Minibinder variants against the PocR ligand-binding domain-containing protein of Massilicoli timonensis

The target is the PocR ligand-binding domain-containing protein from Massilicoli timonensis, and the binder is a 71-residue minibinder. All structures and binding outcomes here are computed predictions, and no experiment backs them.

Target sequence: MTVRMEWGDVMDLEFKYCIEKALNDYQRLTGLRGYIVMDNEDINSASERNYFCKCLKTSTKALQECEICTLETFHAVKNAQKEMTYCCHAGLIKWAVPVKDGANSCVVMAEGVVSSKQLEESRDWIRHLKETYDVDDKVMEKAFQVVKVLNQSEMDASIQLLKDLIRFHLHYHRSTITV
Starting binder sequence: MSERERRKRELIYIAMAFLFYAMRYGMPEDKFGDSLVSLLEAKIEDIDGNDELVKDARKLIEEYKKKKKKK

Predicted starting complex, target first:
């Protein structure tokens, strides 16, 4: 028996597809990964976006604090429908943007970065992580090399690009399927 | 040059390629091209103005702005 998909079902699948295309372009242009959060169950999968975070989350404490921080941000952005820049439990600067297209909605979250000031203070910061989460400081020093360093202008441009890429892909796709 | 500097230069080059391609094969609606320019401007901000990549990026930005005005 063949089950025909409803119009709403097609739009839901294409909503995620368009955002995934936007995130692919975002990564190519900025070097930063992004991920879609639609509900609380997405938090676990969304929390491992770079090697530094993966290494830190070998600590159960760090993992739990990351999940709490991410969950609180998801709900804050979803409820306010306003993008948010925040500093996570590990000191990375992150941002999240709400996305709404008709009945479809989600929050898109970006990989964390550090400022030039944080880079200059990285030895003290990694020592703090070792003391707080009982992680190997040499492992964390090596893993820190993958964390992107952005100035304020780069952060602002990256946040705006994320919003515009998502808007572009959603609008362009709608234009190609409307007859 | 440092690894981070090399990566930054690679990202500048990629953004320039996106902007060049968008200009040649049709501009997407307005704000995408403007966002690419803002990203390029932010990334070259701290690089020596005599750097050849920075000069090339600025030429492409000027071409974009010129082409946008003729619309």
């Amino acid at each position: 028996m063949t089950v025909r998909m409803e119009w709403g079902d097609v739009m839901d699948l294409e909503f995620k597809y368009c955002i995934e295309k936007a995130l692919n372009d975002y990564q190519r242009l900025t070097g930063l990964r992004g991920y879609i959060v639609m509900d609380n169950e997405d938090i676990n999968s969304a929390s491992e976006r770079n090697y530094f975070c993966k290494c830190l989350k070998t600590s159960t404490k760090a993992l739990q604090e990351c999940e709490i921080c991410t969950l609180e941000t998801f709900h804050a952005v979803k409820n306010a429908q306003k993008e948010m820049t925040y500093c996570c439990h590990a000191g990375l600067i992150k941002w999240a943007v709400p996305v709404k297209d008709g009945a479809n909605s989600c929050v898109v979250m970006a990989e964390g970065v550090v400022s030039s000031k944080q880079l200059e203070e990285s030895r003290d910061w990694i020592r703090h992580l070792k003391e707080t989460y009982d992680v190997d400081d040499k492992v964390m020093e090596k893993a820190f090399q993958v964390v992107k360093v952005l100035n304020q202008s780069e952060m602002d441009a990256s946040i705006q690009l994320l919003k515009d890429l998502i808007r572009f892909h959603l609008h362009y796709h709608r234009s190609t399927i409307t007859v | 040059m440092s690894e981070r500097e090399r990566r930054k230069r690679e990202l500048i080059y990629i953004a320039m390629a996106f902007l060049f391609y968008a200009m040649r094969y049709g501009m997407p609606e307005d704000k995408f091209g403007d966002s690419l320019v803002s990203l390029l401007e932010a990334k070259i901000e701290d690089i020596d103005g005599n750097d050849e990549l920075v000069k090339d990026a600025r030429k492409l930005i000027e071409e974009y702005k010129k082409k946008k005005k003729k619309k």

The first variant carries P28I, in the loop between the binder's helices 1 and 2. Its predicted binding to the target is essentially unaffected. In the starting design, P28 rests against the target's F168. I28 has no lasting contact with the target, but I14 now reaches the target's R28 and L39 reaches its T30. These small gains may offset the lost loop contact, since all of them are modest. The mutation is not carried forward, and the starting design remains the parent sequence.

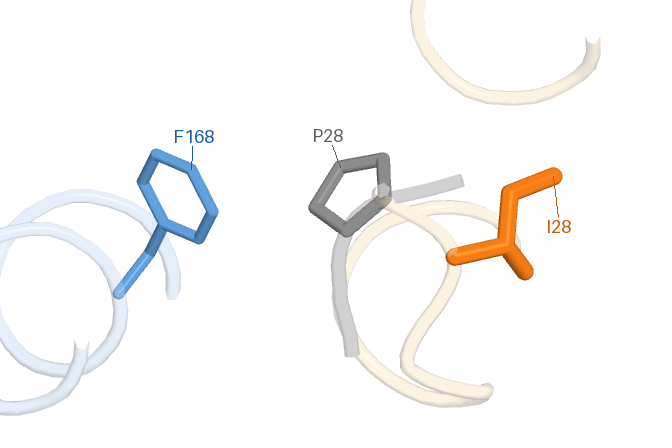
Close-up of P28I with the target's F168; the old side chain is gray, the new one orange and the target's residues blue. Only one of the repeated predictions is pictured each time, with dashes for its possible hydrogen bonds; the text follows the consensus of the predictions, so the two can differ.

Binder with R4E, near the start of helix 1, is predicted to be a far weaker hit than the parent sequence. R4 uses its side chain to hydrogen-bond to the backbone of the target's F144 and V147, and it also lies against V149. With E4 the model finds no placement it can trust, so there are no new contacts to read. Glutamate is shorter than arginine and carries the opposite charge, so it probably cannot stand in for these bonds. R4 stays.

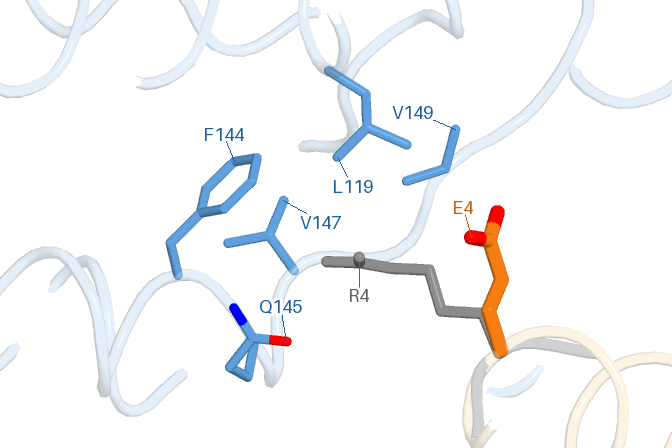
Close-up of R4E, laid onto the earlier design's pose, with the target's L119, F144, Q145, V147 and V149.

Against the target, the L39K form is expected to perform much worse than the parent sequence. L39 sits in helix 2 and makes a hydrophobic contact with the target's L29. K39 leaves the model without a dependable pose. The likely reason is that a charged lysine is a poor partner for a leucine. L39 is kept.

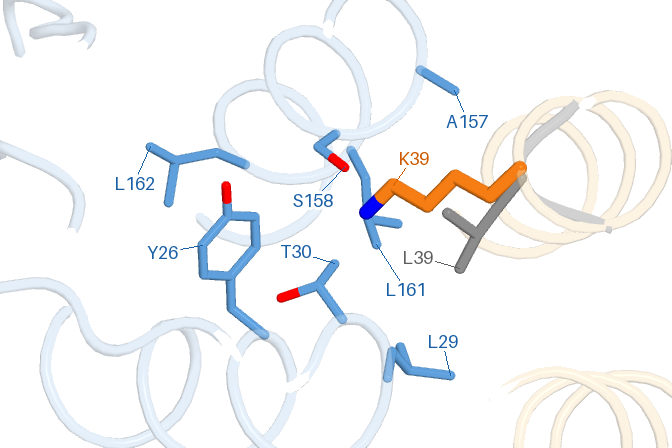
Close-up of L39K, laid onto the earlier design's pose, with the target's Y26, L29, T30, A157, S158, L161 and L162.

Here A42H, also in helix 2, is examined. Predicted binding is strongly diminished by it. A42 is a small residue in contact with the target's S153 and E154. Once histidine replaces it, the complex is no longer modelled with any certainty. Histidine is much larger than alanine, so it may simply not fit where the two surfaces meet. The parent sequence is unchanged.

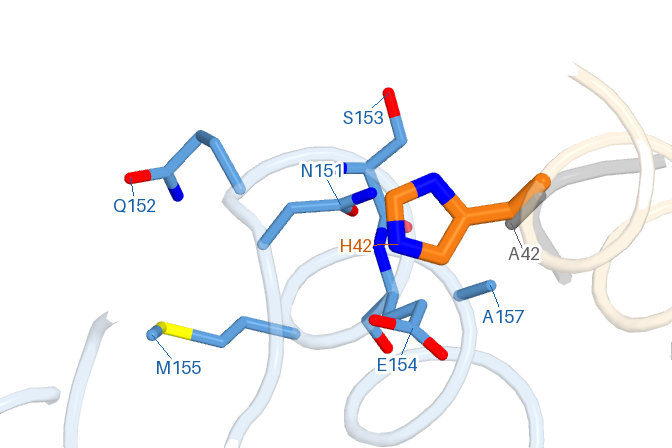
Close-up of A42H, laid onto the earlier design's pose, with the target's N151, Q152, S153, E154, M155 and A157.

Binder with R4Q/R7N/A15V/K43Y is a weaker predicted hit than the parent sequence. Three of these mutations are in helix 1 and K43Y is in helix 2. Q4 keeps only a faint contact with the target's V149 and loses the backbone hydrogen bonds of R4. R7 hydrogen-bonds to the backbone of the target's Q145, while N7 has no lasting contact. The other two positions look better on paper: V15 rests against L29, and Y43 trades a salt bridge with E154 for a hydrogen bond to the backbone of L29, while still touching E154. L39 also gains contact with A157. Losing two arginines that bond to the target's backbone may outweigh these gains, but the four mutations are not separated. None is carried forward.

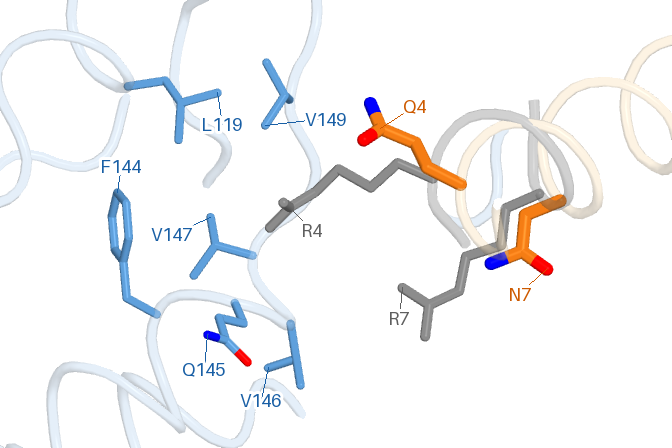
Close-up of R4Q and R7N with the target's L119, F144, Q145, V146, V147 and V149.

Against the target, the R7F form is predicted to perform far worse than the parent sequence. This is the same helix 1 position, now changed alone. The side chain of R7 hydrogen-bonds to the backbone of Q145, and with F7 no reliable pose emerges. Phenylalanine has no polar group in its side chain, so it cannot replace that bond, which may be part of the problem. R7 stays.

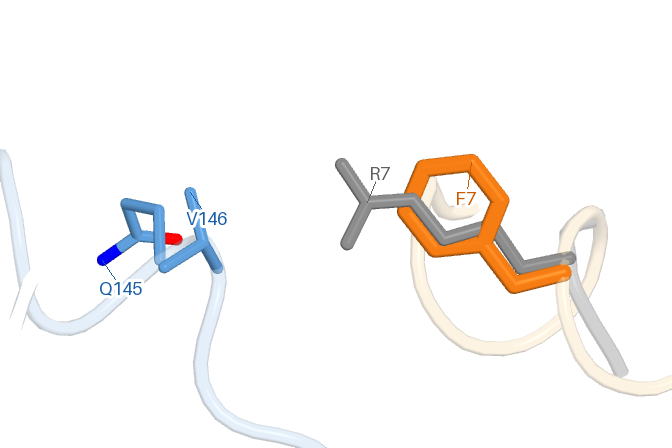
Close-up of R7F, laid onto the earlier design's pose, with the target's Q145 and V146.

Here K31Q, at the start of helix 2, is examined. Predicted binding is enhanced by it. K31 lies near the target's R167, and both are positively charged. Q31 is neutral and lightly touches D164, R167, F168 and H171. Elsewhere, S35 gains contact with Q160 and L39 with T30 and A157, while K8 loses its salt bridge with E154. Relief of the repulsion at R167 is a plausible contributor. K31Q is carried forward, and the parent sequence now has Q31.

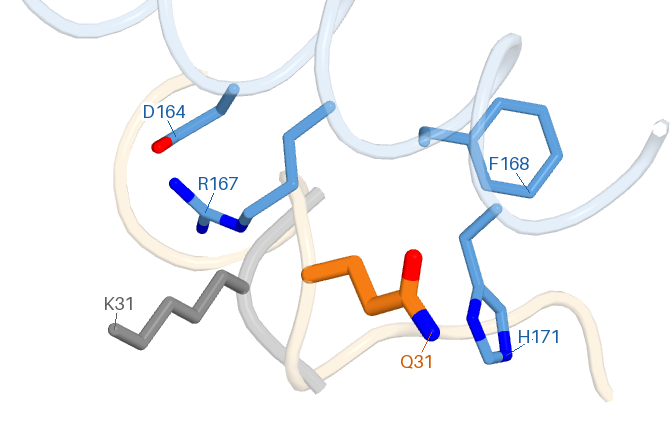
Close-up of K31Q with the target's D164, R167, F168 and H171.

Binder with K65R, in helix 3, is a weaker predicted hit than the parent sequence. Neither K65 nor R65 has a lasting contact with the target, and both are positively charged. The contacts give no explanation for the drop. K65 is kept.

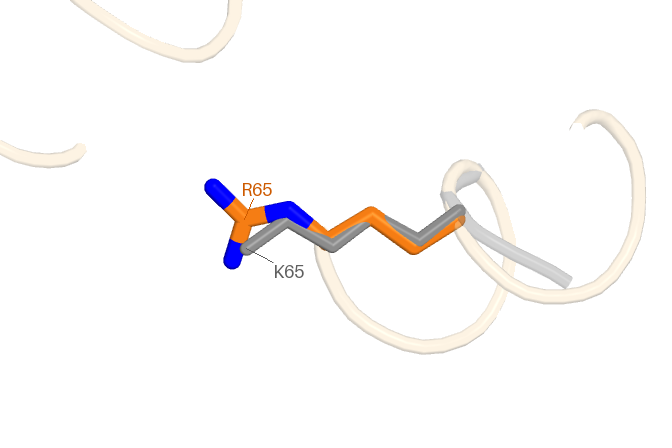
Close-up of K65R, with no target residue close enough to be drawn.

Against the target, the E29D form is predicted to perform much worse than the parent sequence. E29 is in the loop before helix 2 and has no lasting contact in this parent. D29 makes slight contact with the target's R167, and S35 loses its contact with Q160. Both residues are acidic, and such small changes do not account for so large a drop. E29 stays for now.

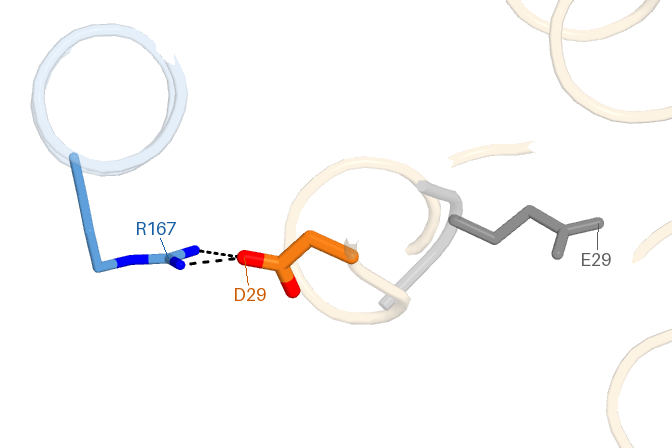
Close-up of E29D, with the old binder laid onto the new pose, and the target's R167.

Here F18Y, in helix 1, is examined. Predicted binding is enhanced by it. F18 lies against the target's R28 and L29. Y18 keeps L29, gives up R28, and gains both contact and a hydrogen bond with D25. L39 loses its contact with T30. The hydroxyl of tyrosine adds a polar group next to an acidic residue while the ring stays available to L29, which may help. F18Y joins the parent sequence.

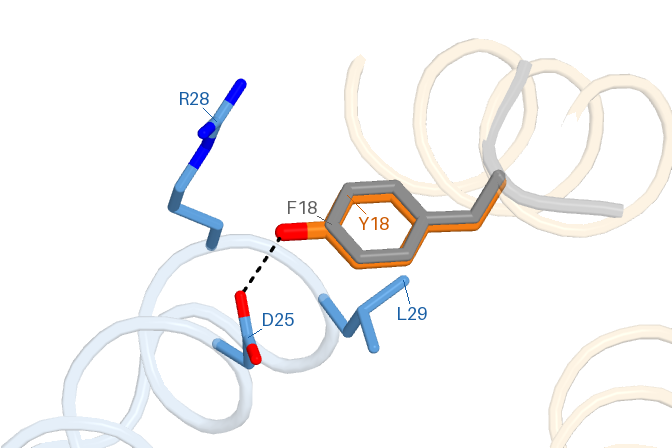
Close-up of F18Y with the target's D25, R28 and L29.

Binder with F32L, in helix 2, is a stronger predicted hit than the parent sequence. F32 touches the target's L161, D164, L165 and F168, and L32 keeps all of these but L161. Around it, Q31 gains a hydrogen bond with R167 but loses F168, and S35 exchanges Q160 for D164. Leucine is smaller but still hydrophobic, so it may suit this patch while leaving its neighbours room to shift. F32L is carried forward.

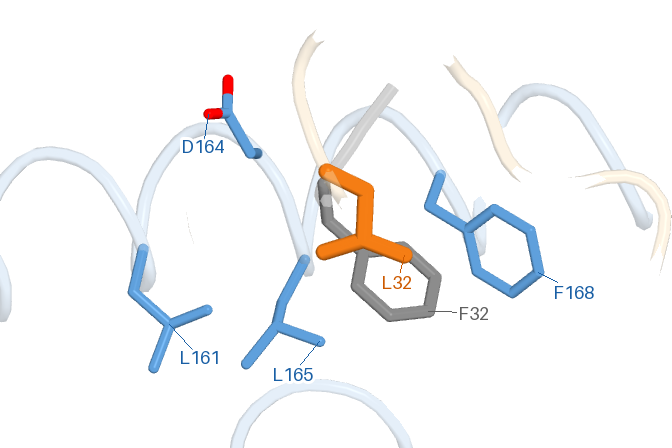
Close-up of F32L with the target's L161, D164, L165 and F168.

Against the target, the L11T/E29F/A42D/K43W form is expected to perform far worse than the parent sequence. In this parent, L11 in helix 1 touches T30 and G31, the loop residue E29 now forms a salt bridge with R167, A42 touches S153 and E154, and K43 forms a salt bridge with E154. With all four replaced, the model cannot place the binder with any assurance. One possible cause is that D42 puts a negative charge beside the acidic E154, but the blame cannot be divided among the four. All are dropped.

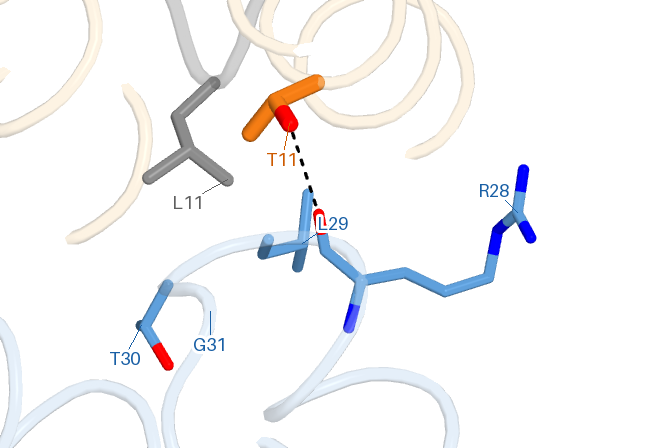
Close-up of L11T with the target's R28, L29, T30 and G31.

Here I14E, in helix 1, is examined. Predicted binding is about the same with it as without it. I14 makes hydrophobic contact with the target's R28 and L29. E14 loses L29 but forms a salt bridge with R28, and P28 in the loop regains contact with F168. An acid facing an arginine may repay the lost hydrophobic contact. The parent sequence keeps I14.

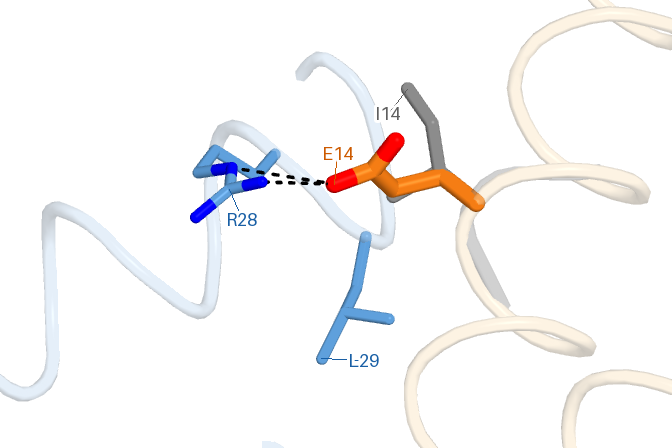
Close-up of I14E with the target's R28 and L29.

Binder with R7E/E29D/Q31R/K43Y is a stronger predicted hit than the parent sequence. In this parent, R7 sits near the target's K148, which has the same charge, and E7 forms a salt bridge with it instead. D29 keeps the salt bridge that E29 makes with R167. R31 replaces a hydrogen bond with contact against R167, despite their matching charges. Y43 gives up a salt bridge with E154 but still touches that residue and hydrogen-bonds to the backbone of L29. K8 regains its salt bridge with E154, while L11 loses G31 and D46 loses a hydrogen bond with N151. Turning repulsion into attraction at K148 is a likely contributor, though no variant isolates it. All four mutations enter the parent sequence.

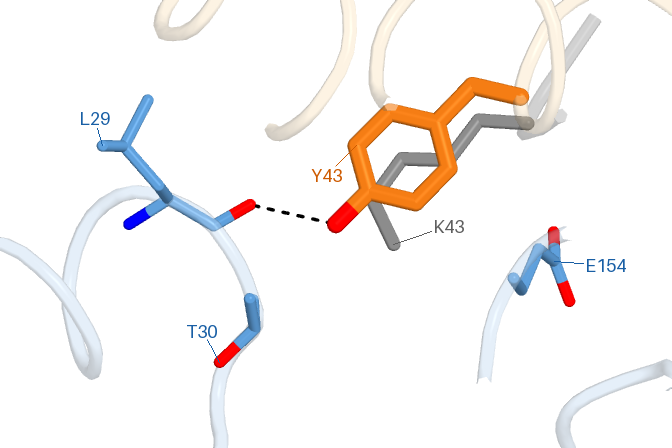
Close-up of K43Y with the target's L29, T30 and E154.

Against the target, the Y18F form is predicted to perform on a par with the parent sequence. This reverses the earlier change in helix 1. F18 still touches D25 and L29 but has no hydrogen bond with D25. The shared aromatic ring probably does most of the work here, with the hydroxyl adding little in this sequence. Y18 is kept.

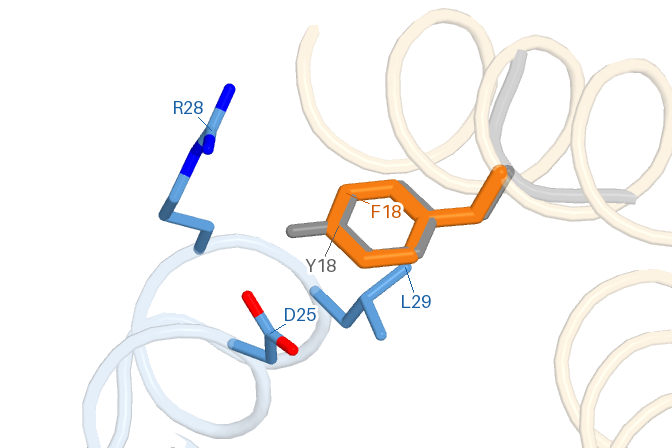
Close-up of Y18F with the target's D25, R28 and L29.

Here L36Y, in helix 2, is examined. Predicted binding is neither clearly helped nor clearly harmed by it. L36 touches the target's L29, and Y36 touches both L29 and L161. R4 also regains contact with V149. Tyrosine is large enough to reach a second leucine, but the extra contact brings no clear predicted benefit. L36 stays.

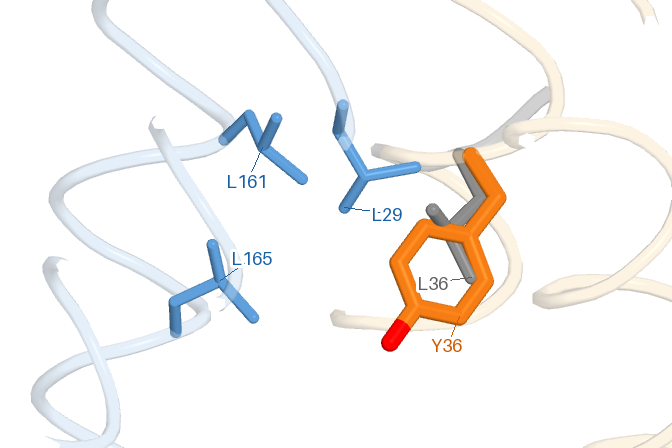
Close-up of L36Y with the target's L29, L161 and L165.

Binder with I14V is a comparable predicted hit to the parent sequence. Both I14 and V14 touch the target's R28 and L29. The two side chains are hydrophobic and similar in size, which fits the lack of change. I14 is retained.

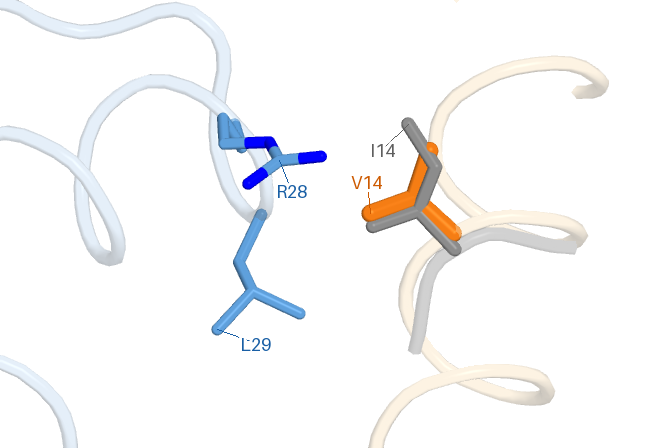
Close-up of I14V with the target's R28 and L29.

Against the target, the E7R/K8Y/I14V/Y18N form is predicted to perform far worse than the parent sequence. All four mutations are in helix 1. R7 loses the salt bridge with K148 and has no lasting contact. Y8 replaces a salt bridge with E154 by a hydrogen bond and direct contact. V14 keeps R28 and L29, and N18 keeps L29 but loses D25. I14V alone is neutral in this same parent sequence, so the drop probably comes from the other three or from the combination. Losing the charge pairing at K148 is one likely factor. None of the four is carried forward.

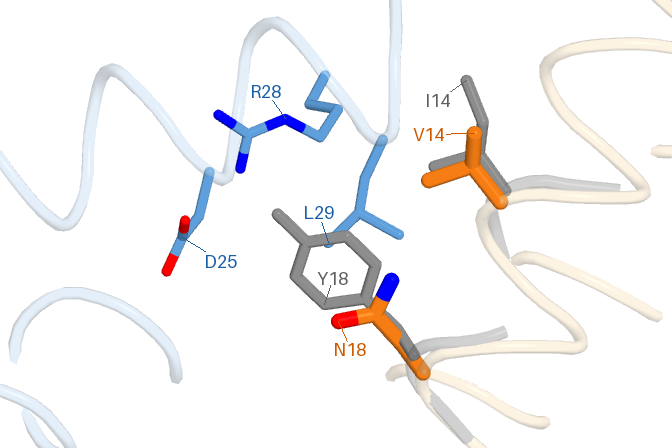
Close-up of Y18N and I14V with the target's D25, R28 and L29.

The best design overall is therefore the parent sequence formed by R7E/E29D/Q31R/K43Y. Relative to the starting design it carries R7E, F18Y, E29D, K31R, F32L and K43Y, and its predicted binding is far better.

Final binder sequence: MSEREREKRELIYIAMAYLFYAMRYGMPDDRLGDSLVSLLEAYIEDIDGNDELVKDARKLIEEYKKKKKKK

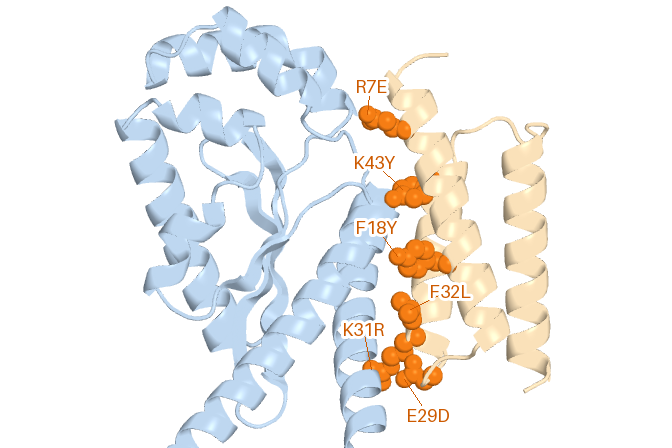
The whole final complex, with the target in pale blue, the binder in pale orange, and the side chains that differ from the start as orange spheres.

The predictions favor a two-helix surface with a hydrophobic centre and charged or polar contacts around it. The centre is the target's L29, met by the binder's I14, Y18, L36 and L39. Position 39 should stay leucine, as lysine is strongly disfavored. Position 18 calls for an aromatic ring; tyrosine helps when first introduced, yet phenylalanine does as well later, and asparagine appears only in a poor combination. Positions 14 and 36 are more tolerant: valine or glutamate at 14 and tyrosine at 36 change little. At position 32, leucine is favored over phenylalanine against D164, L165 and F168. The loop position 28 accepts proline or isoleucine.

At the edges, charge matters. Position 7 seems best filled by an acid facing K148, since phenylalanine there does badly and asparagine or a return to arginine appears only in poor combinations; the benefit of glutamate is itself seen only alongside other mutations. An acid at position 29 can pair with R167, but aspartate does very badly alone in one parent and belongs to an improved combination in another, so its value depends on the surroundings. At position 31, glutamine is favored over lysine, and arginine is accepted within the final combination. Position 8 pairs well with E154 as lysine, though its replacement is never tested alone.

Position 4 is best left as arginine, because glutamate is strongly disfavored and glutamine loses its backbone hydrogen bonds within a poorer combination. Position 42 should stay small: histidine fails there, and aspartate appears only in a failed set. Tyrosine at 43 can bond to the backbone of L29, but it occurs in one weaker and one stronger combination, so its own effect is open. S35 and E45 are never changed, and their hydrogen bonds with D164 and S153 are reasonable to preserve. K65 is also best left alone, although the contacts do not say why.

The main things to avoid are a buried charge at 39, bulk at 42, and a positive charge facing K148.